# Side-chain swaps in a minibinder against a CopG family protein

The target is a ribbon-helix-helix protein of the CopG family from Eubacteriales, possibly one domain of a longer chain. Its binding site combines an extended strand with the helices that follow it, and offers exposed backbone, hydrophobic side chains and a few charged groups.

Target sequence: MPSKKPILTIRTTEELIERLRKLSEEQNRSISNTAETILKNYLDELEAKQEKTERKKSLEKSSNTRTG

Starting 93-residue minibinder: STFEVTFDLNAPESEWNAKAQEGSDQIDATPESDLAHLVAIALEIANAIKQLEGIIDALGGSPKARKLKKLLKLIKKLLDKTIKKIIAGIANS

Predicted structure:
Amino acid sequence: MPSKKPILTIRTTEELIERLRKLSEEQNRSISNTAETILKNYLDELEAKQEKTERKKSLEKSSNTRTG
Amino acid sequence: STFEVTFDLNAPESEWNAKAQEGSDQIDATPESDLAHLVAIALEIANAIKQLEGIIDALGGSPKARKLKKLLKLIKKLLDKTIKKIIAGIANS
Repeated sequence: MPSKKPILTIRTTEELIERLRKLSEEQNRSISNTAETILKNYLDELEAKQEKTERKKSLEKSSNTRTG
Repeated sequence: STFEVTFDLNAPESEWNAKAQEGSDQIDATPESDLAHLVAIALEIANAIKQLEGIIDALGGSPKARKLKKLLKLIKKLLDKTIKKIIAGIANS
């Protein structure tokens, strides 16, 4: 019997943090590059979402403007 | 220790606010110099945002989808806070 609650959990693991910590201690620069990549990917996703929304709005506007 | 926040998607907004504050407090407690911790937190928050956006999209324009957009806003604020702290940590390194 499934007993899944409708929950959203945000959790880091000790294993992941420890691996990243060791990397950070040895090469802070690579963790900085990782952080930059996360930021870039997040911003790229936001811009893509905005572009998709603007395209949809533009298409709807063209549809509504039957006489030009 | 690790970062952990759990949201009940059927909970009232006040419970979401309390859980978001727990997350904010855990970010505050994570040293600015511990980039590994902060990066891990940001990665997991970003993943949770993607999951919640998928749930909202599947629900369409329903009342539940509109309510969950409020939760999405709270979680995006947690990501914004974490990113700002990472930027500060990079600048001080």

The binder pairs its strand with the target's, lays its second helix across the site and adds contacts from its third helix. Nothing here was measured: all structures and outcomes are computed predictions. Each mutant carries several swaps in the binder and is compared with the incumbent, the best design up to that point.

## Phe7Trp and Ile83Pro

Phe7 makes a backbone hydrogen bond with target Leu8, and Ile83 rests against target Leu39. Computed binding goes down sharply, and the starting design stays. The mutant has no reliable placement on the target. Proline probably disrupts the third helix, although the larger ring in the strand may also contribute.

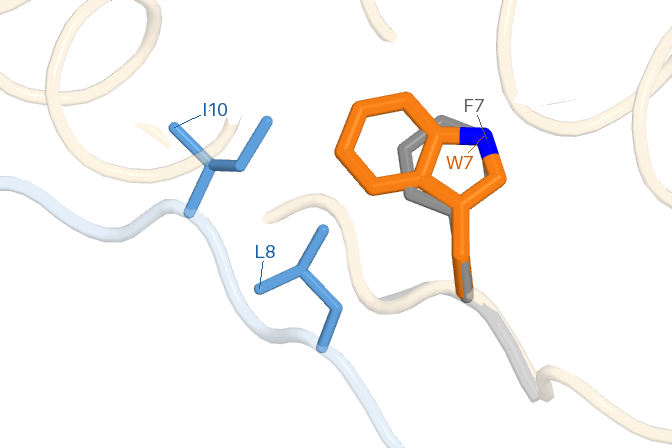
Phe7Trp overlaid on the incumbent's pose near target Leu8 and Ile10, with the old side chain gray, the new one orange and target residues blue. Throughout, dashed lines are the polar contacts of just the one model drawn; some don't hold up in repeat predictions, and the text doesn't count them.

## Leu9Lys, Gln51Met and Glu53Asp

Leu9 contacts target Pro6 and Ile7 and bonds to the Pro6 backbone. Gln51 touches target Leu8, and Glu53 forms a salt bridge with target Lys49. The result is a large predicted loss, and the swaps are dropped. No dependable pose emerges. Lysine may suit the nonpolar contact poorly, and the shorter aspartate may fail to reach its partner.

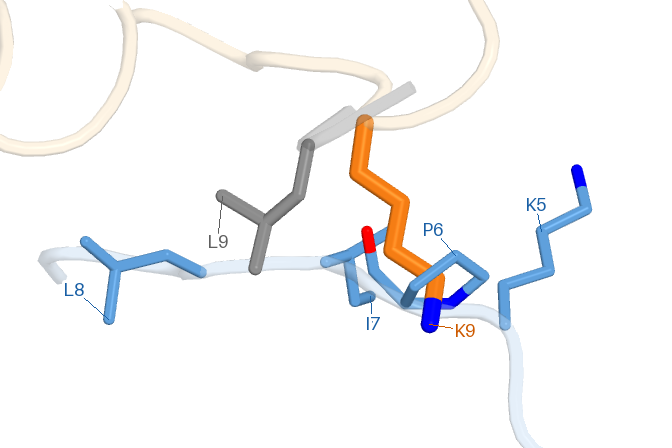
Leu9Lys overlaid on the incumbent's pose beside target Pro6, Ile7 and Leu8.

## Glu44Arg and Ile55Arg

Glu44 lies against target Arg11 and Thr12, while Ile55 has no lasting contact. The pair is predicted to boost binding, and this mutant becomes the incumbent.

Arg44 keeps those neighbors, reaches target Leu16 and hydrogen-bonds to the backbone of target Arg11; Arg55 stays off the target. Nearby packing shifts, with binder Leu35 gaining target Ser32 and binder Leu43 losing target Ile38. Arginine's long chain and donor groups plausibly help at position 44, but neither swap is tested alone.

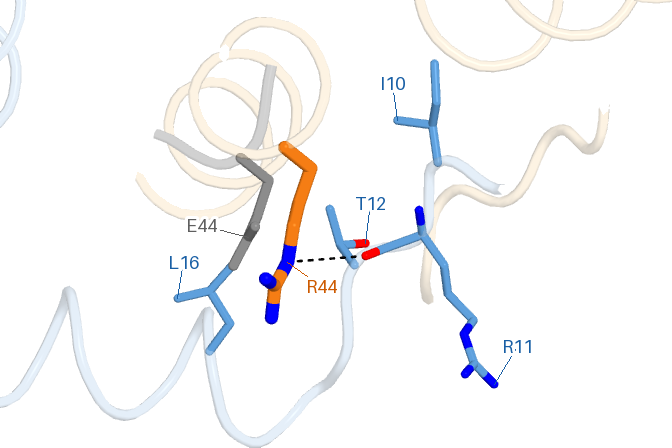
Glu44Arg with target Arg11, Thr12 and Leu16.

## Leu9Ile and Leu79Lys

Leu9 sits on target Pro6 and Ile7, and Leu79 only grazes target Tyr42. This mutant is predicted to diminish binding greatly and is discarded. Its position on the target is uncertain. Branching next to the backbone may fit position 9 poorly, or lysine may disturb the packing of the third helix.

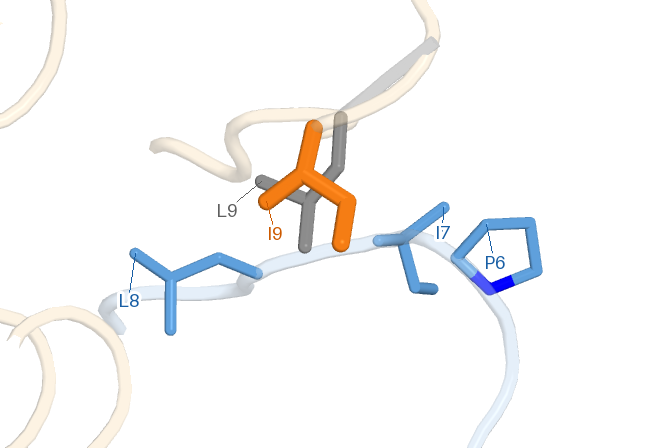
Leu9Ile overlaid on the incumbent's pose near target Pro6, Ile7 and Leu8.

## Phe3Ile, Arg44Glu and Ile45Thr

Phe3 contacts target Ile10 and Thr12 and bonds to Thr12 through its backbone. Arg44 bonds to the backbone of target Arg11, and Ile45 brushes target Ile10. Computed binding is essentially unchanged, so the incumbent stays.

Ile3 keeps the hydrogen bonds but loses the packing. Glu44 loses its hydrogen bond yet still lies on target Arg11, Thr12 and Leu16. Thr45 settles against target Ile10, and binder Leu43 regains target Ile38. These changes may offset each other; in any case, arginine at 44 appears dispensable in this combination.

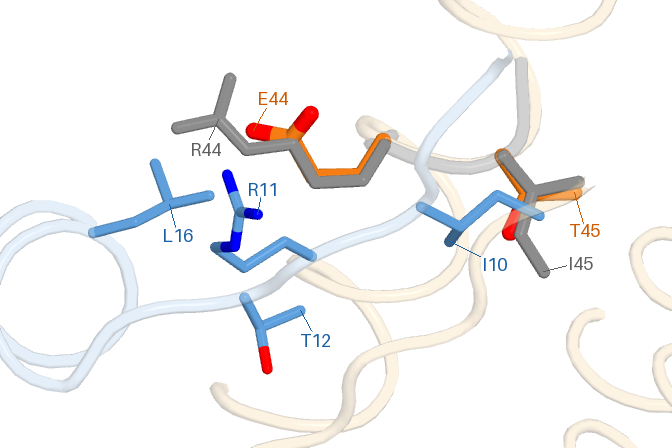
Arg44Glu and Ile45Thr with target Ile10, Arg11, Thr12 and Leu16.

## Val39Tyr and Arg44Gln

Val39 nestles among target Leu20, Ala35 and Ile38, while Arg44 spans target Arg11, Thr12 and Leu16. Computed binding goes down, and neither swap is kept.

Tyr39 bonds to the backbone of target Ile31 and touches Ile31 and Ala35, but gives up Leu20 and Ile38. Gln44 preserves the backbone bond while losing target Thr12. Binder Leu35, Ala36 and Ile90 also shed contacts, suggesting that tyrosine is too bulky for the hollow that valine fills.

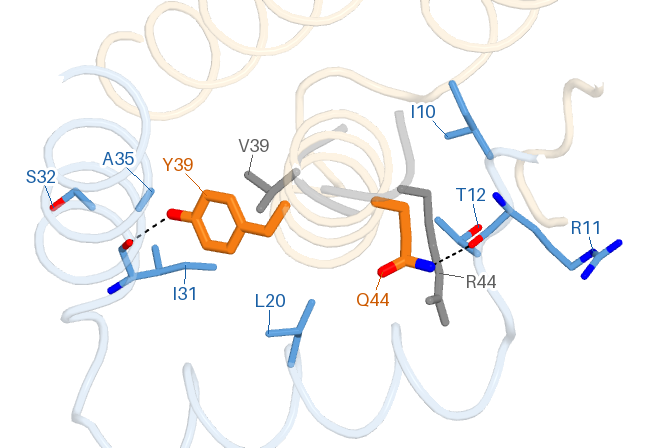
Val39Tyr and Arg44Gln with target Arg11, Thr12, Leu20, Ile31 and Ala35.

## Glu4Arg, Leu9Ile and Ile87Val

Glu4 lies along target Arg11, Leu9 covers target Pro6 and Ile7, and Ile87 meets target Leu39. Together the swaps bring a predicted loss and are set aside.

Arg4 puts a positive charge close to target Arg11. Ile9 holds target Pro6 but lets go of Ile7, and Val87 hardly reaches target Leu39. Repulsion and thinner packing could both be responsible. The complex still forms in the model, so isoleucine at 9 does not by itself abolish the pose.

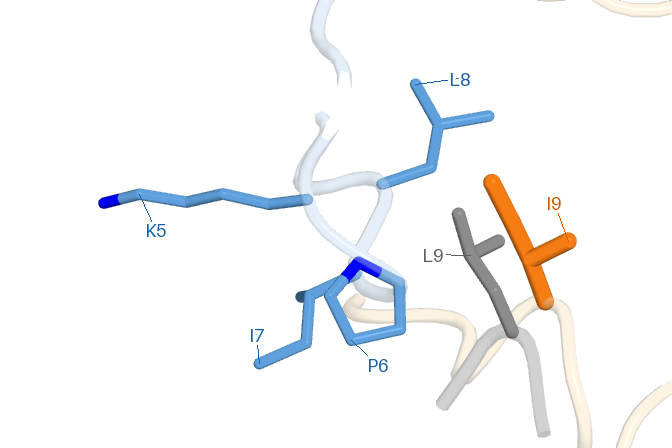
Leu9Ile beside target Pro6, Ile7 and Leu8.

## Leu9Gln and Gln51Asn

Leu9 contacts target Pro6 and Ile7, whereas Gln51 just skims target Leu8. A steep predicted loss follows, leaving the incumbent in place. The model finds no convincing complex. A polar amide may be a poor substitute for leucine on this nonpolar surface, and asparagine is less favorable than glutamine within a helix.

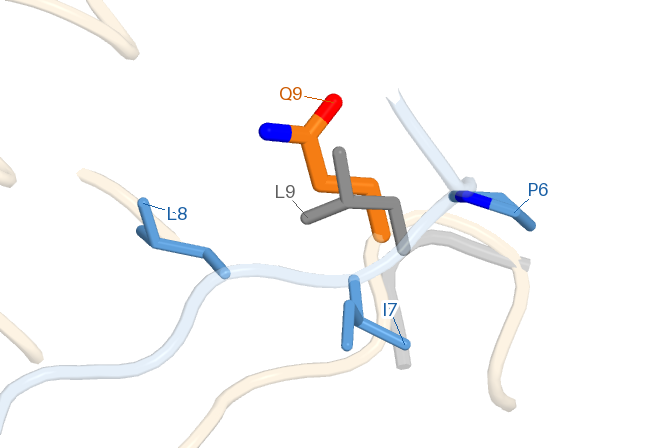
Leu9Gln overlaid on the incumbent's pose near target Pro6, Ile7 and Leu8.

## His37Trp and Ser93His

His37 rests on target Ile17, and the terminal Ser93 hydrogen-bonds to target Ser32. These swaps are predicted to diminish binding and are not retained.

Trp37 keeps target Ile17 and adds Glu14, and binder Glu53 regains its bridge to target Lys49. However, His93 makes no stable contact, and binder Ile90 leaves target Ala35. Loosening the end of the third helix may cost more than the larger ring supplies.

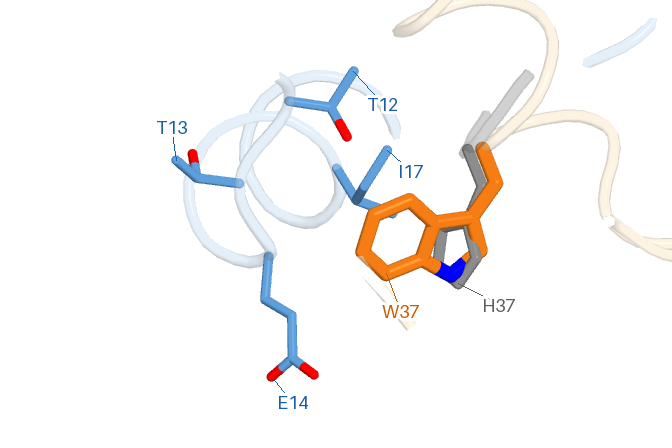
His37Trp with target Thr13, Glu14 and Ile17.

## Leu9Gly and Arg44Glu

Leu9 lies over target Pro6 and Ile7, and Arg44 bonds to the backbone of target Arg11. Computed binding goes far down, and the incumbent stands. No trustworthy pose remains. Because Glu44 is tolerated in other designs, glycine is the likelier cause: it removes the side chain and adds flexibility where the strand pairing ends.

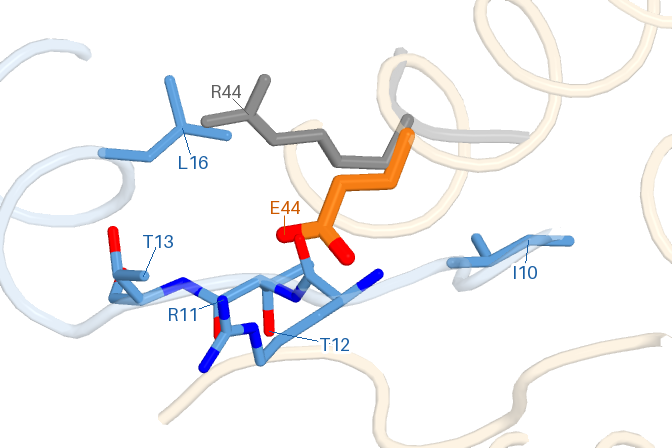
Arg44Glu overlaid on the incumbent's pose near target Arg11, Thr12 and Leu16.

## Leu9Val and Ile45Val

Leu9 touches target Pro6 and Ile7, and Ile45 makes marginal contact with target Ile10. The predicted loss is large, so both swaps are dropped. The mutant cannot be placed with confidence. Both side chains remain hydrophobic but shrink, which suggests that reach and shape matter along the target's strand.

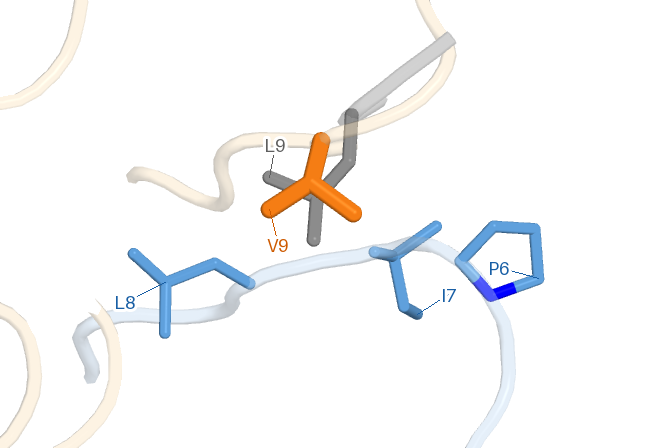
Leu9Val overlaid on the incumbent's pose beside target Pro6, Ile7 and Leu8.

## Asp25Asn, Ala42Met and Pro63Lys

Asp25 in the first helix, Ala42 in the second and Pro63 in the third all lack steady contact with the target. Computed binding goes up substantially, and this mutant takes over as the incumbent, with Arg44 and Arg55 carried along.

Met42 now reaches target Leu39 and Tyr42, and binder Glu53 again bridges to target Lys49. Asn25 and Lys63 remain off the interface. Methionine's flexible, nonpolar chain probably fills space that alanine leaves empty, though the other swaps could help through the binder's own fold.

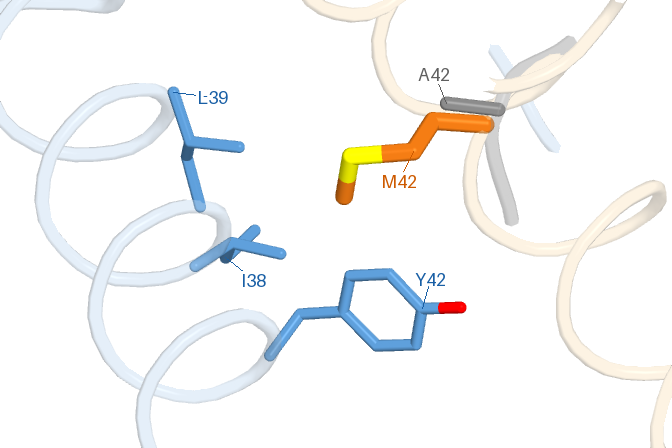
Ala42Met with target Ile38, Leu39 and Tyr42.

## Phe3Tyr, Asp8Phe and Asn10Trp

Phe3 sits against target Ile10 and Thr12. Asp8 lightly touches target Pro6 and Ile7, and Asn10 grazes Pro6. The combination is predicted to diminish binding severely and is discarded. No reliable pose is found. The added hydroxyl may be awkward in a nonpolar setting, or the new rings may crowd the end of the strand.

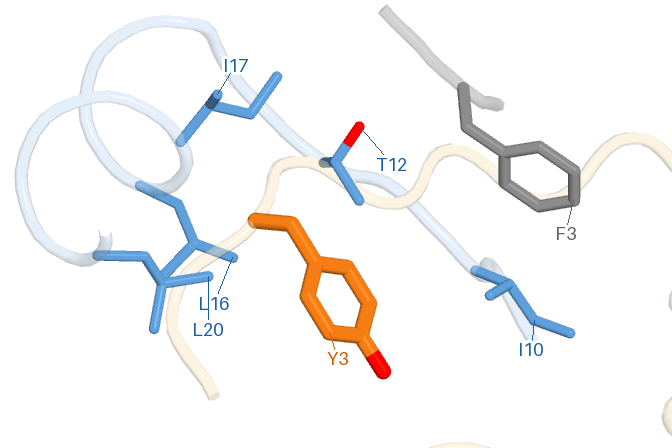
Phe3Tyr overlaid on the incumbent's pose among target Ile10, Thr12, Leu16, Ile17 and Leu20.

## Glu4Tyr, Ile41Leu and Ala48Ile

Glu4 forms a salt bridge with target Arg11, Ile41 contacts target Thr12, and Ala48 faces target Leu8 and Ile10. This mutant shows a large predicted loss and goes no further. Its binding geometry is unresolved. Tyrosine cannot supply the salt bridge, and isoleucine may be too large where the helix closely approaches the target's strand.

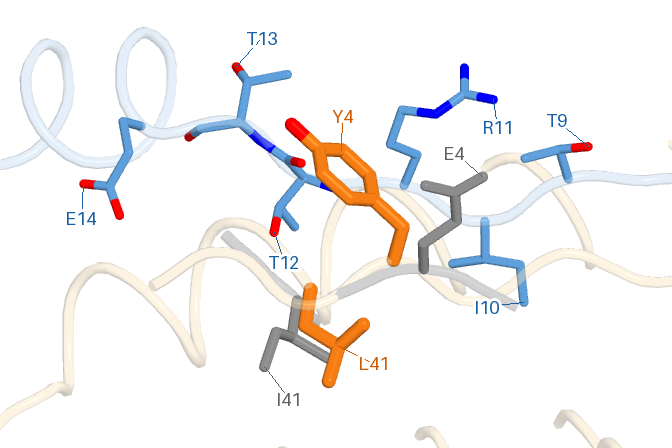
Glu4Tyr and Ile41Leu overlaid on the incumbent's pose near target Ile10, Arg11 and Thr12.

## Ser24Asp and Gln51Glu

Ser24, in the first helix, has no persistent target contact, while Gln51 lies on target Leu8. Computed binding goes down heavily, and the incumbent is kept. The complex is no longer well defined. Both swaps add negative charge, which may be unwelcome beside the target's leucine or within the binder itself.

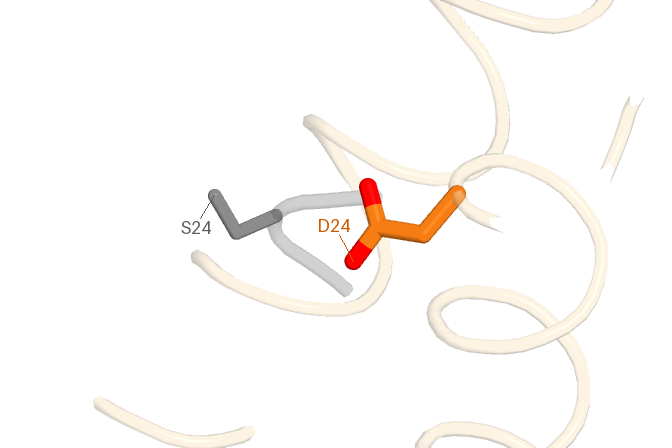
Ser24Asp overlaid on the incumbent's pose, with no target residue close enough to draw.

## Leu35Tyr, Arg44Gln and Ala48Val

Leu35 contacts target Ser32 and Ala35, Arg44 spans target Arg11, Thr12 and Leu16, and Ala48 meets target Leu8 and Ile10. The outcome is a predicted loss, and the swaps are not adopted.

Gln44 and Val48 preserve their predecessors' contacts, while Tyr35 trades target Ala35 for Ile31. Despite some new packing elsewhere, binder Ile90 loses target Ala35 and binder Ser93 loses its bond to target Ser32. The tyrosine may be displacing the end of the third helix.

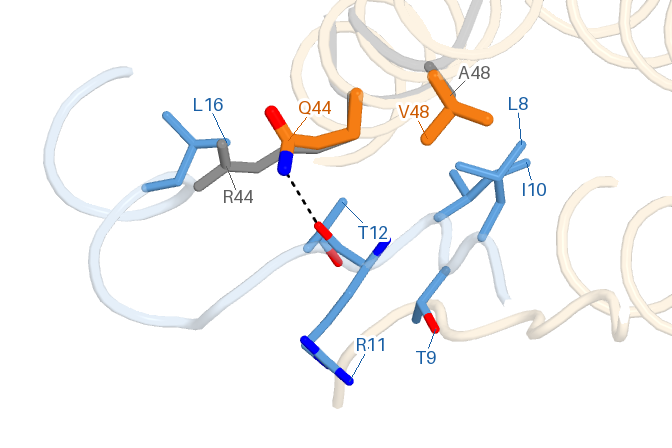
Arg44Gln and Ala48Val with target Leu8, Ile10, Arg11, Thr12 and Leu16.

## Ser24Asp and Lys73Arg

Neither Ser24 nor Lys73, in the third helix, steadily touches the target. The pair is predicted to diminish binding drastically, so the incumbent remains. No credible pose results, and interface contacts do not explain why. Both mutants containing Asp24 fare this way, hinting that it disturbs the binder's fold.

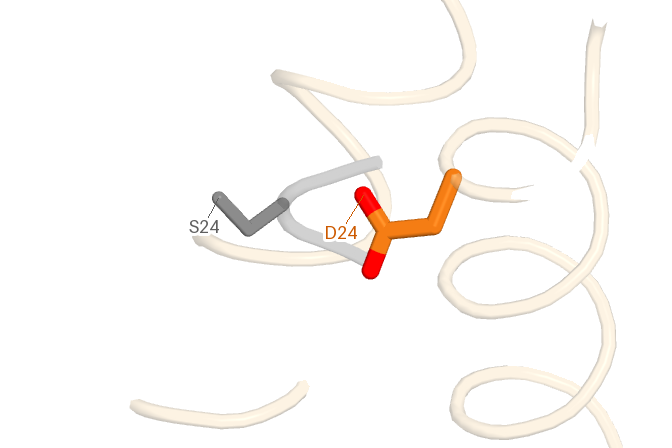
Ser24Asp overlaid on the incumbent's pose, too far from the target for any of its residues to appear.

## What the predictions favor

The best design carries Asp25Asn, Ala42Met, Glu44Arg, Ile55Arg and Pro63Lys. It shows a large predicted gain over the start, and its interface is modelled with confidence.

Final sequence: STFEVTFDLNAPESEWNAKAQEGSNQIDATPESDLAHLVAIMLRIANAIKQLEGRIDALGGSKKARKLKKLLKLIKKLLDKTIKKIIAGIANS

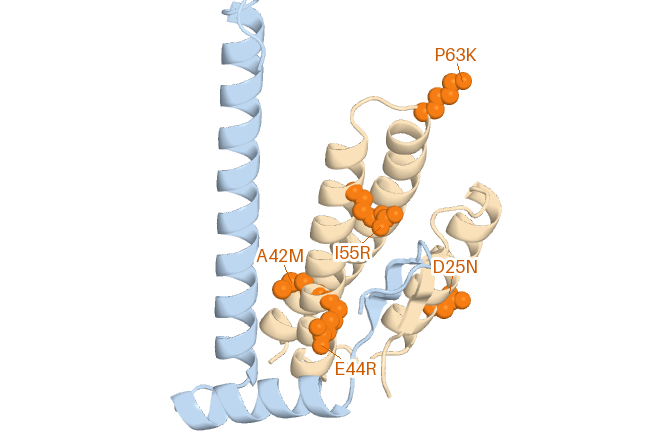
The whole final complex, with the target pale blue, the binder pale orange and side chains that differ from the start as orange spheres.

The predictions favor backbone pairing from binder Phe3, Val5, Phe7 and Leu9 to target Thr12, Ile10, Leu8 and Pro6. Leucine is the safest choice at 9: every mutant replacing it has lower computed binding, though each carries other swaps too. Acidic side chains at binder positions 4, 34 and 53 complement target Arg11, Arg21 and Lys49.

On the second helix, the favored pattern is leucine at 35, a compact valine at 39, a small residue at 48 and a long nonpolar chain at 42 reaching target Leu39 and Tyr42. Arginine suits position 44 without appearing essential. The third helix supports this surface with hydrophobic residues at 79, 83, 87 and 90 and a hydrogen bond from Ser93.

Since no swap is tested alone, the cautions are provisional. The predictions argue against tyrosine at binder positions 35 and 39, a positive charge facing target Arg11 from position 4, proline at 83, and aspartate at 24, even though that position lies away from the target.